# Reading an Antibody Interface One Mutation at a Time

The target is a tetratricopeptide repeat protein from Streptomycetaceae.

Target sequence: MRDAEDIDVRGRLHTARELLAEGREREAAELVEYVLAHRTGLPAEDMAGSCGLSARLLALRGEQVRAGLLADLAVWLARSGTPGPCQARAFLDRAHTLHLLGDCEQALACLRTARELAPGHVPAPAPWEEPAQAS

Starting design, an antibody Fv with each chain numbered sequentially: VH: EVQLQQSGAELVKPGASVKLSCTSSGFDFSYYFYQWVKQRPEEGLEWIGRIFPYLDLIKYDPKFQGKATITVDTSSNTAYLQLNSLTSEDTALYYCTRQTPRPDREPYYWGQGTLVTVSA VL: DIQMTQSPASLSASVGETVTITCRASGNIYKQLSWFQQKQGKSPQLLVYSASNLADGVPSRFSGSGSGTQYSLKINSLQPEDFGTYYCQHDYYYPSTFGGGTKLEIK

Predicted complex (target, then binder):
Amino acid sequence: MRDAEDIDVRGRLHTARELLAEGREREAAELVEYVLAHRTGLPAEDMAGSCGLSARLLALRGEQVRAGLLADLAVWLARSGTPGPCQARAFLDRAHTLHLLGDCEQALACLRTARELAPGHVPAPAPWEEPAQAS
Amino acid sequence: EVQLQQSGAELVKPGASVKLSCTSSGFDFSYYFYQWVKQRPEEGLEWIGRIFPYLDLIKYDPKFQGKATITVDTSSNTAYLQLNSLTSEDTALYYCTRQTPRPDREPYYWGQGTLVTVSA
Amino acid sequence: DIQMTQSPASLSASVGETVTITCRASGNIYKQLSWFQQKQGKSPQLLVYSASNLADGVPSRFSGSGSGTQYSLKINSLQPEDFGTYYCQHDYYYPSTFGGGTKLEIK
Repeated sequence: MRDAEDIDVRGRLHTARELLAEGREREAAELVEYVLAHRTGLPAEDMAGSCGLSARLLALRGEQVRAGLLADLAVWLARSGTPGPCQARAFLDRAHTLHLLGDCEQALACLRTARELAPGHVPAPAPWEEPAQAS
Repeated sequence: EVQLQQSGAELVKPGASVKLSCTSSGFDFSYYFYQWVKQRPEEGLEWIGRIFPYLDLIKYDPKFQGKATITVDTSSNTAYLQLNSLTSEDTALYYCTRQTPRPDREPYYWGQGTLVTVSA
Repeated sequence: DIQMTQSPASLSASVGETVTITCRASGNIYKQLSWFQQKQGKSPQLLVYSASNLADGVPSRFSGSGSGTQYSLKINSLQPEDFGTYYCQHDYYYPSTFGGGTKLEIK
């Protein structure tokens, strides 16, 4: 018997985020593209996460206008009845995107917003966030 | 400047359907919201819904679920609004708009409107 | 759903006066509010986006302000071409909604 398996969207998004954190951008992009190709019926939380991750990957490839638009869309989607953790992730993805686009002031503002939305559950500081001292 | 060119006026019978078009002159068509707004004579504006073409992400006001269908043709940079089961309450001016999700940039653009008249 | 309460519904003023139109949202819309002007027989035109940013080509006598749930459009030194109907719109939650409109008549 041949089974038709449901797509594990959240598992794939989690893996894509781990790959991106490891610098494996092409593999992360392939997983995000797979999720977006199967977007029918995708919950708003997962759509927001997919858009946010896609924005970061587009920024890494120099697609500045599209990256900015998708990062904004991710925040927009996450606001539609979605609990605070989803909103916080969308702002974190926008912060990373804006940082890659060179808008450091707006990137830091997005980080502040993410921390306000999910106090006590904020992810570790972004790698580009400067410590108080440097060597 | 972005221009949104809407299709011409429609005179239709109750119970019929009509499909309105809105063609954009701008770049990156798929990466903007295209939304539809209804205005009945001497009344205010009603948001119908919008589409983000790159993701085929469509949202409607619940009042228009089943009444309205929004689609796009990305090869012609055109958004469409189909209105089903027309009644006299659907007689209105219908606008398309282009909207960016960038809250600190890019203003709204409005088409010229398409008048739909439902008459027996 | 966010309800937008726009006031006043109708306003008469003389050229040279300053008028203020308000919109109240039933919940925080985080400055995701636009103001539009619609002249008789024309499409609406954007005046202000993100609560306080003037669209290109809009005279500086127009200004928007507000945050949270309270927003205002101010027109200083009213001119004859300013008559028409004004609408606010929030764009933070689904569905997006418009205020009921303010018809501005010049005496």

Both the structures and the outcomes described here are computer predictions; none has been measured at the bench.

## 1. Heavy Tyr31Asp + light Tyr94Asp

In the parent, heavy Tyr31, in CDR-H1, packs against the target's Arg66, Leu69 and Leu70. Light Tyr94, in CDR-L3, lies against the target's Trp76. What happens when both aromatic side chains become short, negatively charged ones?

Result: The pair is predicted to be neutral, about level with the parent, which stays as it was. Heavy Asp31 forms a salt bridge with Arg66 and still touches Leu69, while light Asp94 hydrogen-bonds to Ser80. In exchange, heavy Asp28 loses its own salt bridge with Arg66, and heavy Tyr32 loses its packing on Leu69. One charge pairing may simply have replaced another.

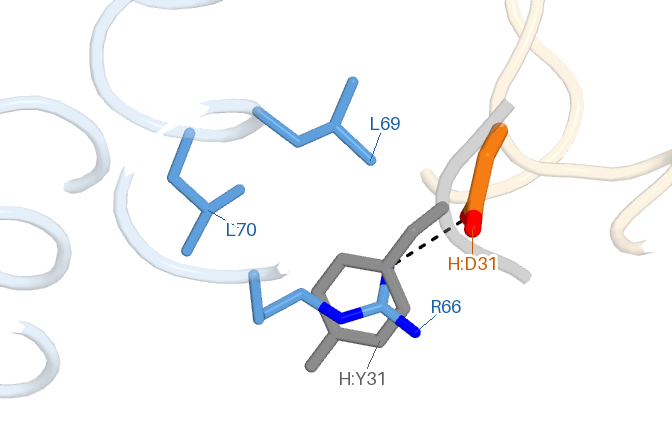
Heavy Tyr31Asp beside the target's Arg66, Leu69 and Leu70, with the old side chain in gray, the new one in orange and target residues in blue. These views use one predicted model apiece and draw its polar contacts as dashes; the text goes by what most predictions agree on, which may be fewer bonds.

## 2. Heavy Asp104Asn + light Tyr93Asn

Heavy Asp104, in CDR-H3, only grazes the target's Gln106, and light Tyr93, in CDR-L3, has no lasting contact. Does it matter if both become asparagine, which is polar but uncharged?

Result: The mutant is predicted to be damaging, and the parent is kept. The model gives no dependable placement for either asparagine, so there are no new contacts to interpret. The old contacts were too slight to explain the loss, and the two mutations cannot be separated.

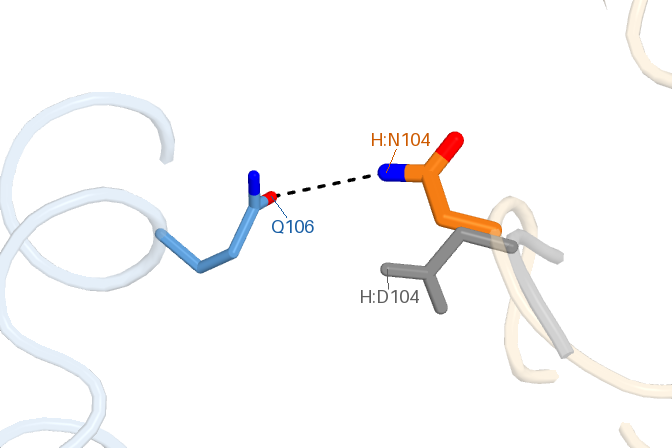
Heavy Asp104Asn, drawn with the target's Gln106.

## 3. Heavy Leu57Phe

Heavy Leu57 sits in CDR-H2, at the margin of the interface, with a slight contact to the target's Leu77. Would a larger, aromatic side chain do more there?

Result: This mutation is predicted to be damaging, so leucine stays. Where the phenylalanine would settle is uncertain. Its extra bulk may be hard to fit, but the parent's faint contact cannot confirm that.

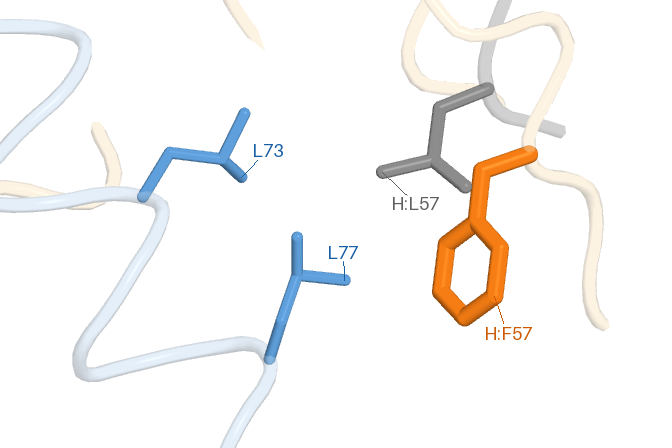
Heavy Leu57Phe near the target's Leu73 and Leu77.

## 4. Heavy Tyr31Gly + heavy Asp104Ser + light Asp91Glu + light Tyr94Phe

Here heavy Tyr31 loses its whole side chain, and with it the means to pack on Arg66, Leu69 and Leu70. Heavy Asp104 still only brushes Gln106. Light Asp91, in CDR-L3, makes a marginal contact with Trp76, which light Tyr94 covers more fully. How does the parent compare with a mutant carrying all four changes?

Result: The combination is predicted to be damaging, and none of it is carried forward. No reliable new contacts emerge at any of the four positions. Removing the tyrosine ring at heavy 31 is a plausible contributor, since glycine has nothing to pack with, but the other three mutations may share the blame.

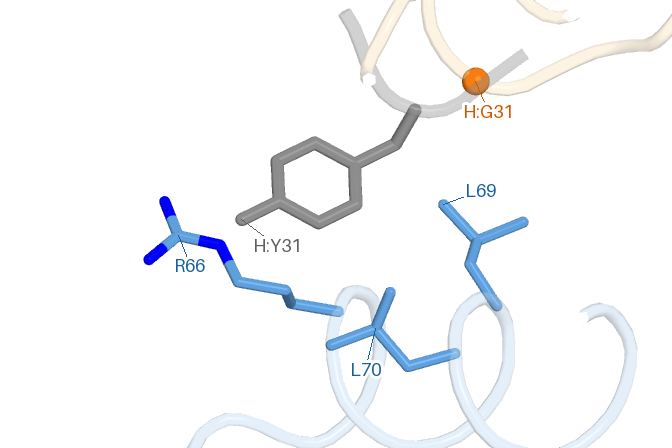
Heavy Tyr31Gly with the target's Arg66, Leu69 and Leu70.

## 5. Heavy Leu57Ile + heavy Thr100Trp

Heavy Leu57 returns, this time exchanged for a side chain of the same size but different shape. Heavy Thr100, in CDR-H3, has a glancing contact with the target's Leu69 and becomes a large aromatic residue. Is the parent's arrangement open to both?

Result: The pair is predicted to be damaging, and the parent remains. The modelled positions of the new side chains are too uncertain to read. Tryptophan is far larger than threonine and might crowd the loop, though the isoleucine could also contribute.

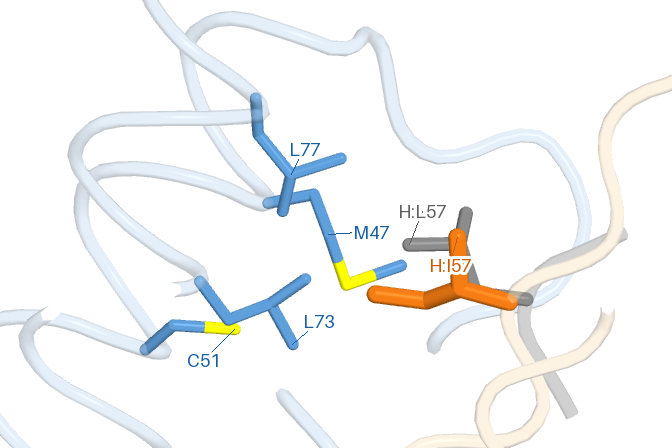
Heavy Leu57Ile laid onto the parent's placement, with the target's Met47, Cys51, Leu73 and Leu77.

## 6. Heavy Tyr31Asp

This is the heavy-chain half of the first mutant, now alone. The parent's Tyr31 still packs on Arg66, Leu69 and Leu70, and light Tyr94 keeps its place against Trp76. What does aspartate do without its earlier partner?

Result: Alone, the mutation is predicted to be damaging, and tyrosine is retained. The model offers no trustworthy contacts for Asp31 this time. Aspartate could attract Arg66 but gives up the aromatic surface facing the leucines. Because the pair in the first trial was neutral, light Tyr94Asp may have offset some of that cost.

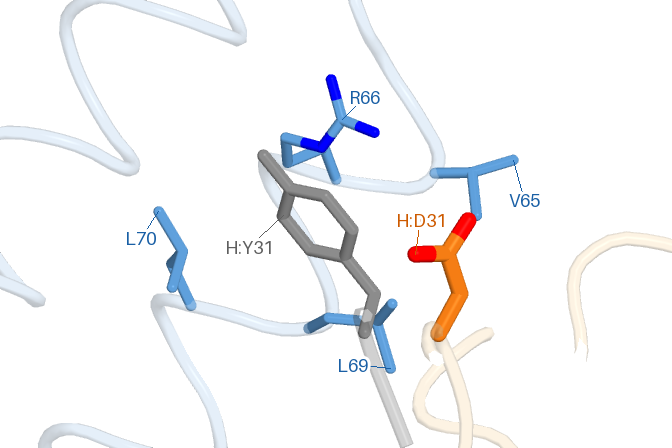
Heavy Tyr31Asp, shown with the target's Val65, Arg66, Leu69 and Leu70.

## 7. Heavy Thr100Tyr

Heavy Thr100 makes only that glancing contact with Leu69. Tyrosine would bring both a ring and a hydroxyl group. Can this part of CDR-H3 use them?

Result: The mutation is predicted to be damaging, and threonine stays. Tyr100 has no well-defined position in the model. Since this change stands alone, the loss belongs to it; a large ring may be too bulky here, which would also fit the tryptophan mutant.

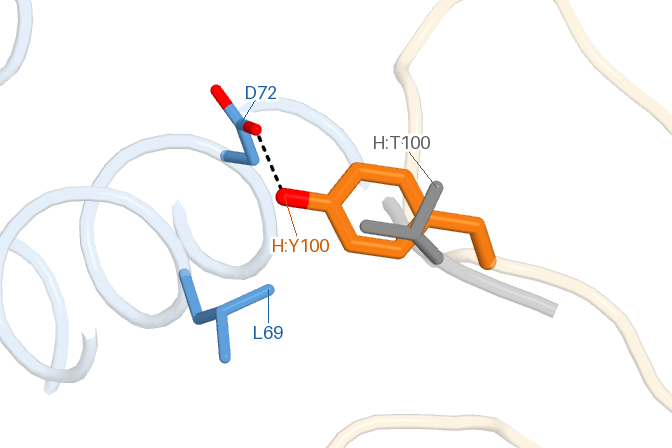
Heavy Thr100Tyr near the target's Leu69 and Asp72.

## 8. Heavy Leu55Asp + light Tyr94Val

Heavy Leu55, in CDR-H2, packs on the target's Leu36 and Arg39, and its backbone hydrogen-bonds to Arg39. Light Tyr94 rests on Trp76. What if the first becomes acidic and the second a small nonpolar residue?

Result: This mutant is predicted to be damaging, so both original residues stay. The new contacts cannot be assigned with any assurance. Aspartate might attract Arg39, yet it lacks leucine's nonpolar surface for Leu36; valine, for its part, has no ring to set against Trp76. Either loss could matter.

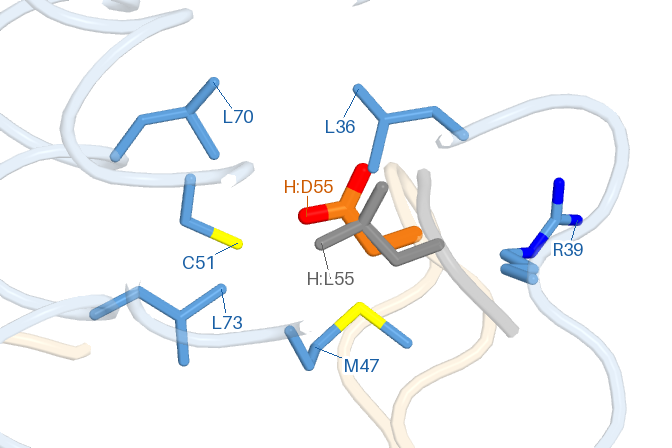
Heavy Leu55Asp laid onto the parent's placement, with the target's Leu36, Arg39, Met47, Cys51, Leu70 and Leu73.

## 9. Heavy Tyr54Phe

Heavy Tyr54, in CDR-H2, packs on the target's Leu70. Phenylalanine keeps the ring and removes only the hydroxyl group. Is the ring enough?

Result: Even this small change is predicted to be damaging, and tyrosine is kept. The mutant's own contacts remain unresolved. The hydroxyl is the only thing removed, so its polarity probably matters, although the parent's listed contact is packing alone and does not show how.

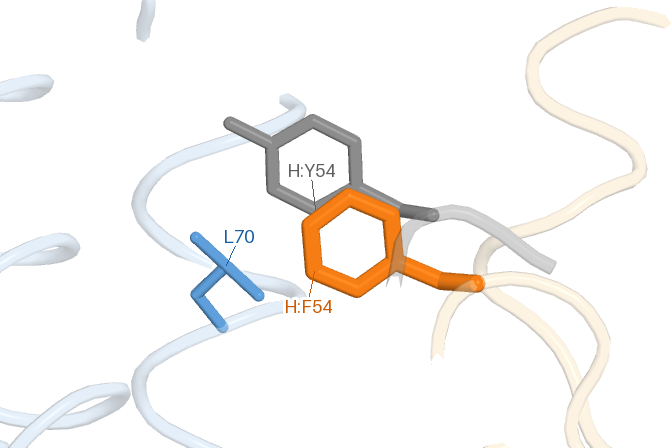
Heavy Tyr54Phe against the target's Leu70.

## 10. Heavy Leu55Ala + light Tyr92Val

Heavy Leu55 is trimmed to a smaller nonpolar residue, leaving less to cover Leu36 and Arg39. Light Tyr92, in CDR-L3, packs on the target's Arg79 and gives up its ring. How much do these larger side chains matter?

Result: The pair is predicted to be damaging, and the parent carries on unchanged. Neither replacement can be placed with certainty. Both mutations remove packing surface, which may explain the result, but their separate shares are unknown.

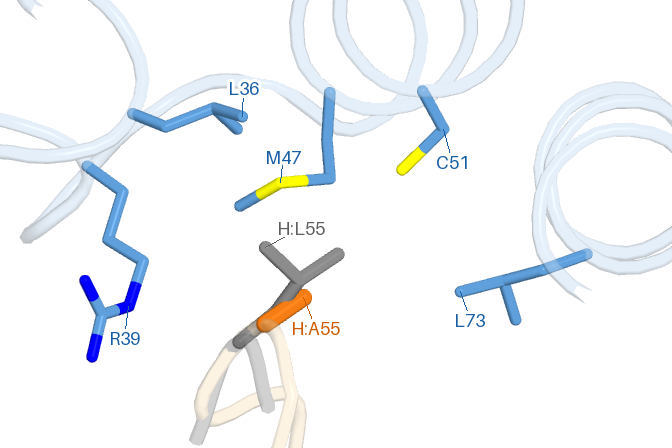
Heavy Leu55Ala laid onto the parent's placement, with the target's Leu36, Arg39, Met47, Cys51 and Leu73.

## 11. Heavy Tyr31Gly + heavy Thr100Pro + light Asp91Glu + light Tyr94Leu

Three of these positions changed together once before. Again heavy Tyr31 is stripped to glycine and light Asp91 is lengthened to glutamate, while light Tyr94 now becomes leucine and heavy Thr100 becomes proline. The old contacts are those with Arg66, Leu69 and Leu70 from Tyr31, with Trp76 from the two light residues, and a touch on Leu69 from Thr100. Does this version fare differently?

Result: It is predicted to be damaging, and nothing is carried forward. The model leaves the new contacts undefined. Loss of the ring at heavy 31 is again a reasonable suspect, but four simultaneous mutations prevent a firm assignment.

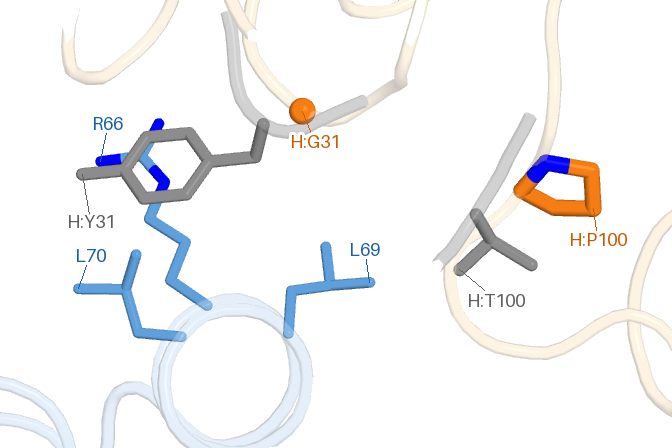
Heavy Tyr31Gly and Thr100Pro laid onto the parent's placement, with the target's Arg66, Leu69 and Leu70.

## 12. Heavy Tyr31Trp + heavy Phe33Ile + heavy Arg50Leu + heavy Leu55Asn

Heavy Tyr31 keeps an aromatic character but grows. Heavy Phe33, in CDR-H1, packs on the target's Leu73 and Trp76 and loses its ring. Heavy Arg50, in CDR-H2, lightly touches Trp76 and loses its charge, while Leu55, over Leu36 and Arg39, turns polar. What is the combined effect?

Result: The mutant is predicted to be damaging, and the parent holds. Its new contacts are too poorly defined to describe. Losing aromatic surface at Phe33 and nonpolar surface at Leu55 could both hurt, but no single mutation can be singled out.

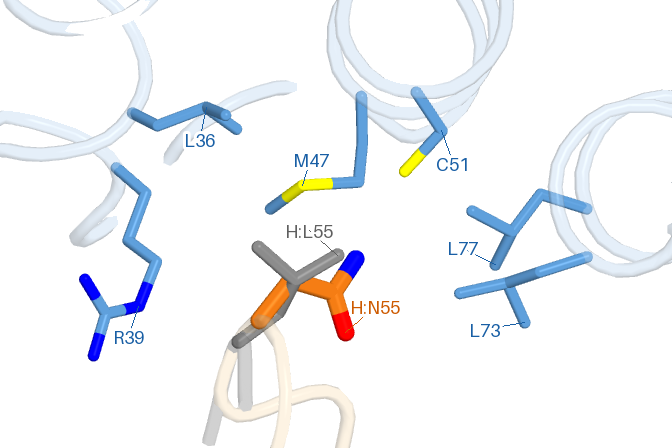
Heavy Leu55Asn laid onto the parent's placement, with the target's Leu36, Arg39, Met47, Cys51, Leu73 and Leu77.

## 13. Heavy Pro101Val

Heavy Pro101, in CDR-H3, packs on the target's Leu69, Asp72 and Leu73. Valine is also compact and nonpolar. Does the exchange make any difference?

Result: The mutation is predicted to be highly advantageous, and Val101 enters the parent. It packs on Asp72, Leu73 and Trp76, giving up Leu69. Elsewhere, the backbone of light Asp91 gains a hydrogen bond to Arg79. Valine's nonpolar side chain suits Leu73 and Trp76, but proline is nonpolar too, so these contacts do not fully explain so large a gain.

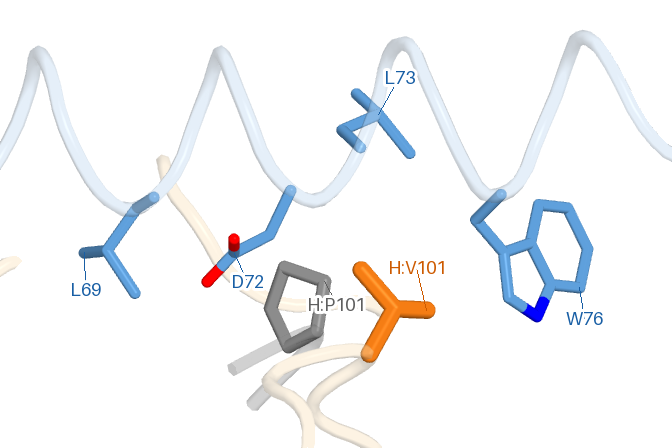
Heavy Pro101Val among the target's Leu69, Asp72, Leu73 and Trp76.

## 14. Heavy Arg102Lys + heavy Tyr108Glu

In the updated parent, heavy Arg102, in CDR-H3, forms a salt bridge with the target's Asp72 and packs on Asp72 and Leu69. Heavy Tyr108, farther along the loop, has no steady contact. What follows from exchanging one basic residue for another and placing an acid at 108?

Result: The pair is predicted to be advantageous, and both mutations are carried forward. Lys102 keeps the salt bridge, and Glu108 remains without a steady contact. Around them, heavy Phe52 gains Leu69, and heavy Tyr54 gains Arg66 and Leu69. Against this, heavy Asp28 loses its salt bridge with Arg66, Tyr31 its packing on Arg66, and Tyr32 its packing on Leu69. The retained positive charge suits Asp72, but does not by itself account for an improvement, and the credit cannot be divided.

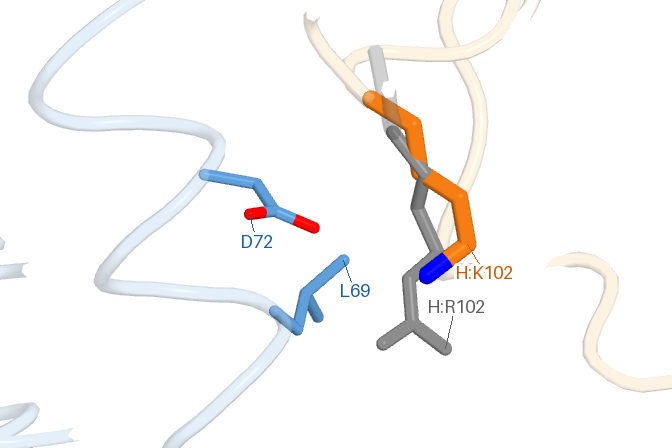
Heavy Arg102Lys facing the target's Leu69 and Asp72.

## 15. Heavy Asp104Tyr + heavy Glu106Pro + light Gln32Lys + light Tyr94Asp

Heavy Asp104 and Glu106, both in CDR-H3, and light Tyr94 have no steady contacts in the current parent. Light Gln32, in CDR-L1, packs on the target's Arg79, and its side chain hydrogen-bonds to both the backbone and the side chain of that residue. Can these four changes improve the region around Arg79?

Result: The mutant is predicted to be advantageous, and all four mutations join the parent. Heavy Tyr104 packs on Val75 and Arg79, and light Asp94 forms a salt bridge with Arg79. Light Lys32 keeps its packing there but loses the hydrogen bonds, while Pro106 makes no steady contact. Heavy Pro103 exchanges Arg94 for Val75, and Val101 lets go of Leu73. Heavy Arg50 also comes close to Arg79, an unfavorable meeting of like charges. The new ring and the opposite charge at light 94 probably help, but the gain belongs to the group.

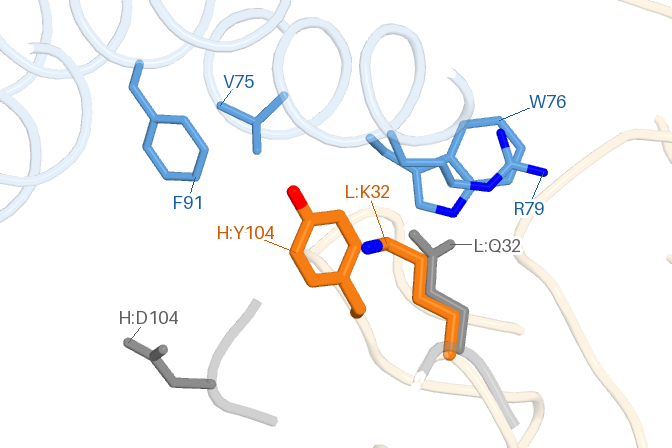
Heavy Asp104Tyr and light Gln32Lys, with the old binder laid onto the new placement, near the target's Val75, Trp76, Arg79 and Phe91.

## 16. Heavy Lys102Pro + heavy Tyr104Ser

The parent now has heavy Lys102 in a salt bridge with the target's Asp72 and heavy Tyr104 packed on Val75 and Arg79. What happens if the first loses its charge and the second its ring?

Result: The pair is predicted to be severely damaging, and the parent keeps both residues. Pro102 has only a marginal contact with Asp72 and Trp76, while Ser104 hydrogen-bonds to Asp72. The binder also shifts on the target: heavy Asp28 and Tyr31 regain Arg66, and Tyr32 regains Leu69, but Tyr31 gives up Val65 and Leu69. Losing both the salt bridge and the aromatic packing is a likely cause, though their shares remain unknown.

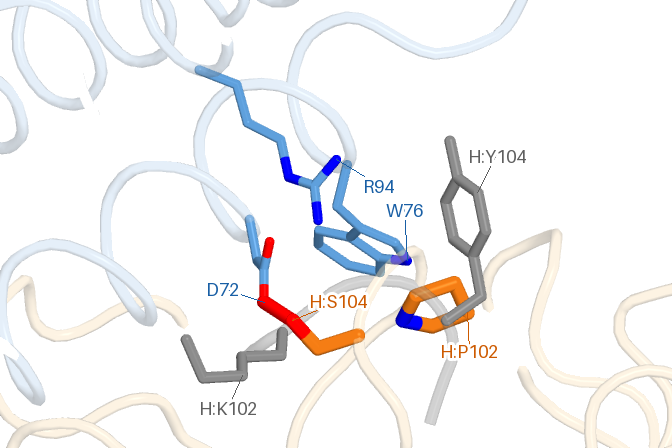
Heavy Lys102Pro and Tyr104Ser, with the old binder laid onto the new placement, near the target's Asp72, Trp76 and Arg94.

## The best design

The best design is the mutant from trial 15. It carries heavy Pro101Val, Arg102Lys, Asp104Tyr, Glu106Pro and Tyr108Glu, with light Gln32Lys and Tyr94Asp. It is predicted to be far better than the starting design.

Final design: VH: EVQLQQSGAELVKPGASVKLSCTSSGFDFSYYFYQWVKQRPEEGLEWIGRIFPYLDLIKYDPKFQGKATITVDTSSNTAYLQLNSLTSEDTALYYCTRQTVKPYRPPEYWGQGTLVTVSA VL: DIQMTQSPASLSASVGETVTITCRASGNIYKKLSWFQQKQGKSPQLLVYSASNLADGVPSRFSGSGSGTQYSLKINSLQPEDFGTYYCQHDYYDPSTFGGGTKLEIK

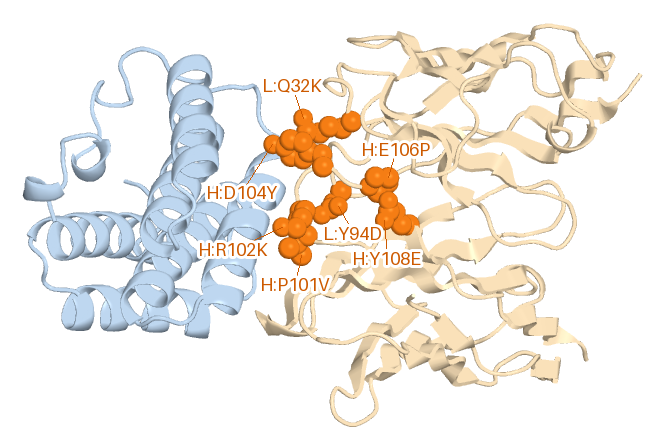
The whole final complex, with the target in pale blue, the binder in pale orange and the side chains that differ from the start as orange spheres.

## What this target wants from a binder

The predictions favor a heavy chain that sets aromatic and nonpolar side chains against the target's leucines, Val75 and Trp76. Tyrosine is the best-supported choice at heavy 31, where aspartate alone is damaging, and at heavy 54, where even phenylalanine falls short. Phe33 and Phe52 also pack well in the final model, but Phe33 was changed only within a group and Phe52 never was.

Heavy 101 favors valine over proline, the clearest single gain. Heavy 102 favors a basic residue to pair with Asp72. Tyrosine at heavy 104 comes with better predicted binding, while asparagine and serine appear only in damaging mutants, always with other changes.

On the light chain, the target's Arg79 calls for acidic partners. Asp91 forms a salt bridge with it in the final model, as does Asp94. At position 94, aspartate appears in neutral and advantageous mutants, whereas phenylalanine, valine and leucine appear only in damaging ones. Tyr92 is worth keeping: it packs on Arg79 and Ser80, and its side chain hydrogen-bonds to the backbone of Ser80 and Gly81.

The predictions advise against large aromatic residues at heavy 100, phenylalanine at heavy 57, and casual replacement of heavy Leu55, although every change at Leu55 had company. They also suggest caution in bringing more positive charge near Arg79, as heavy Arg50 already sits close to it.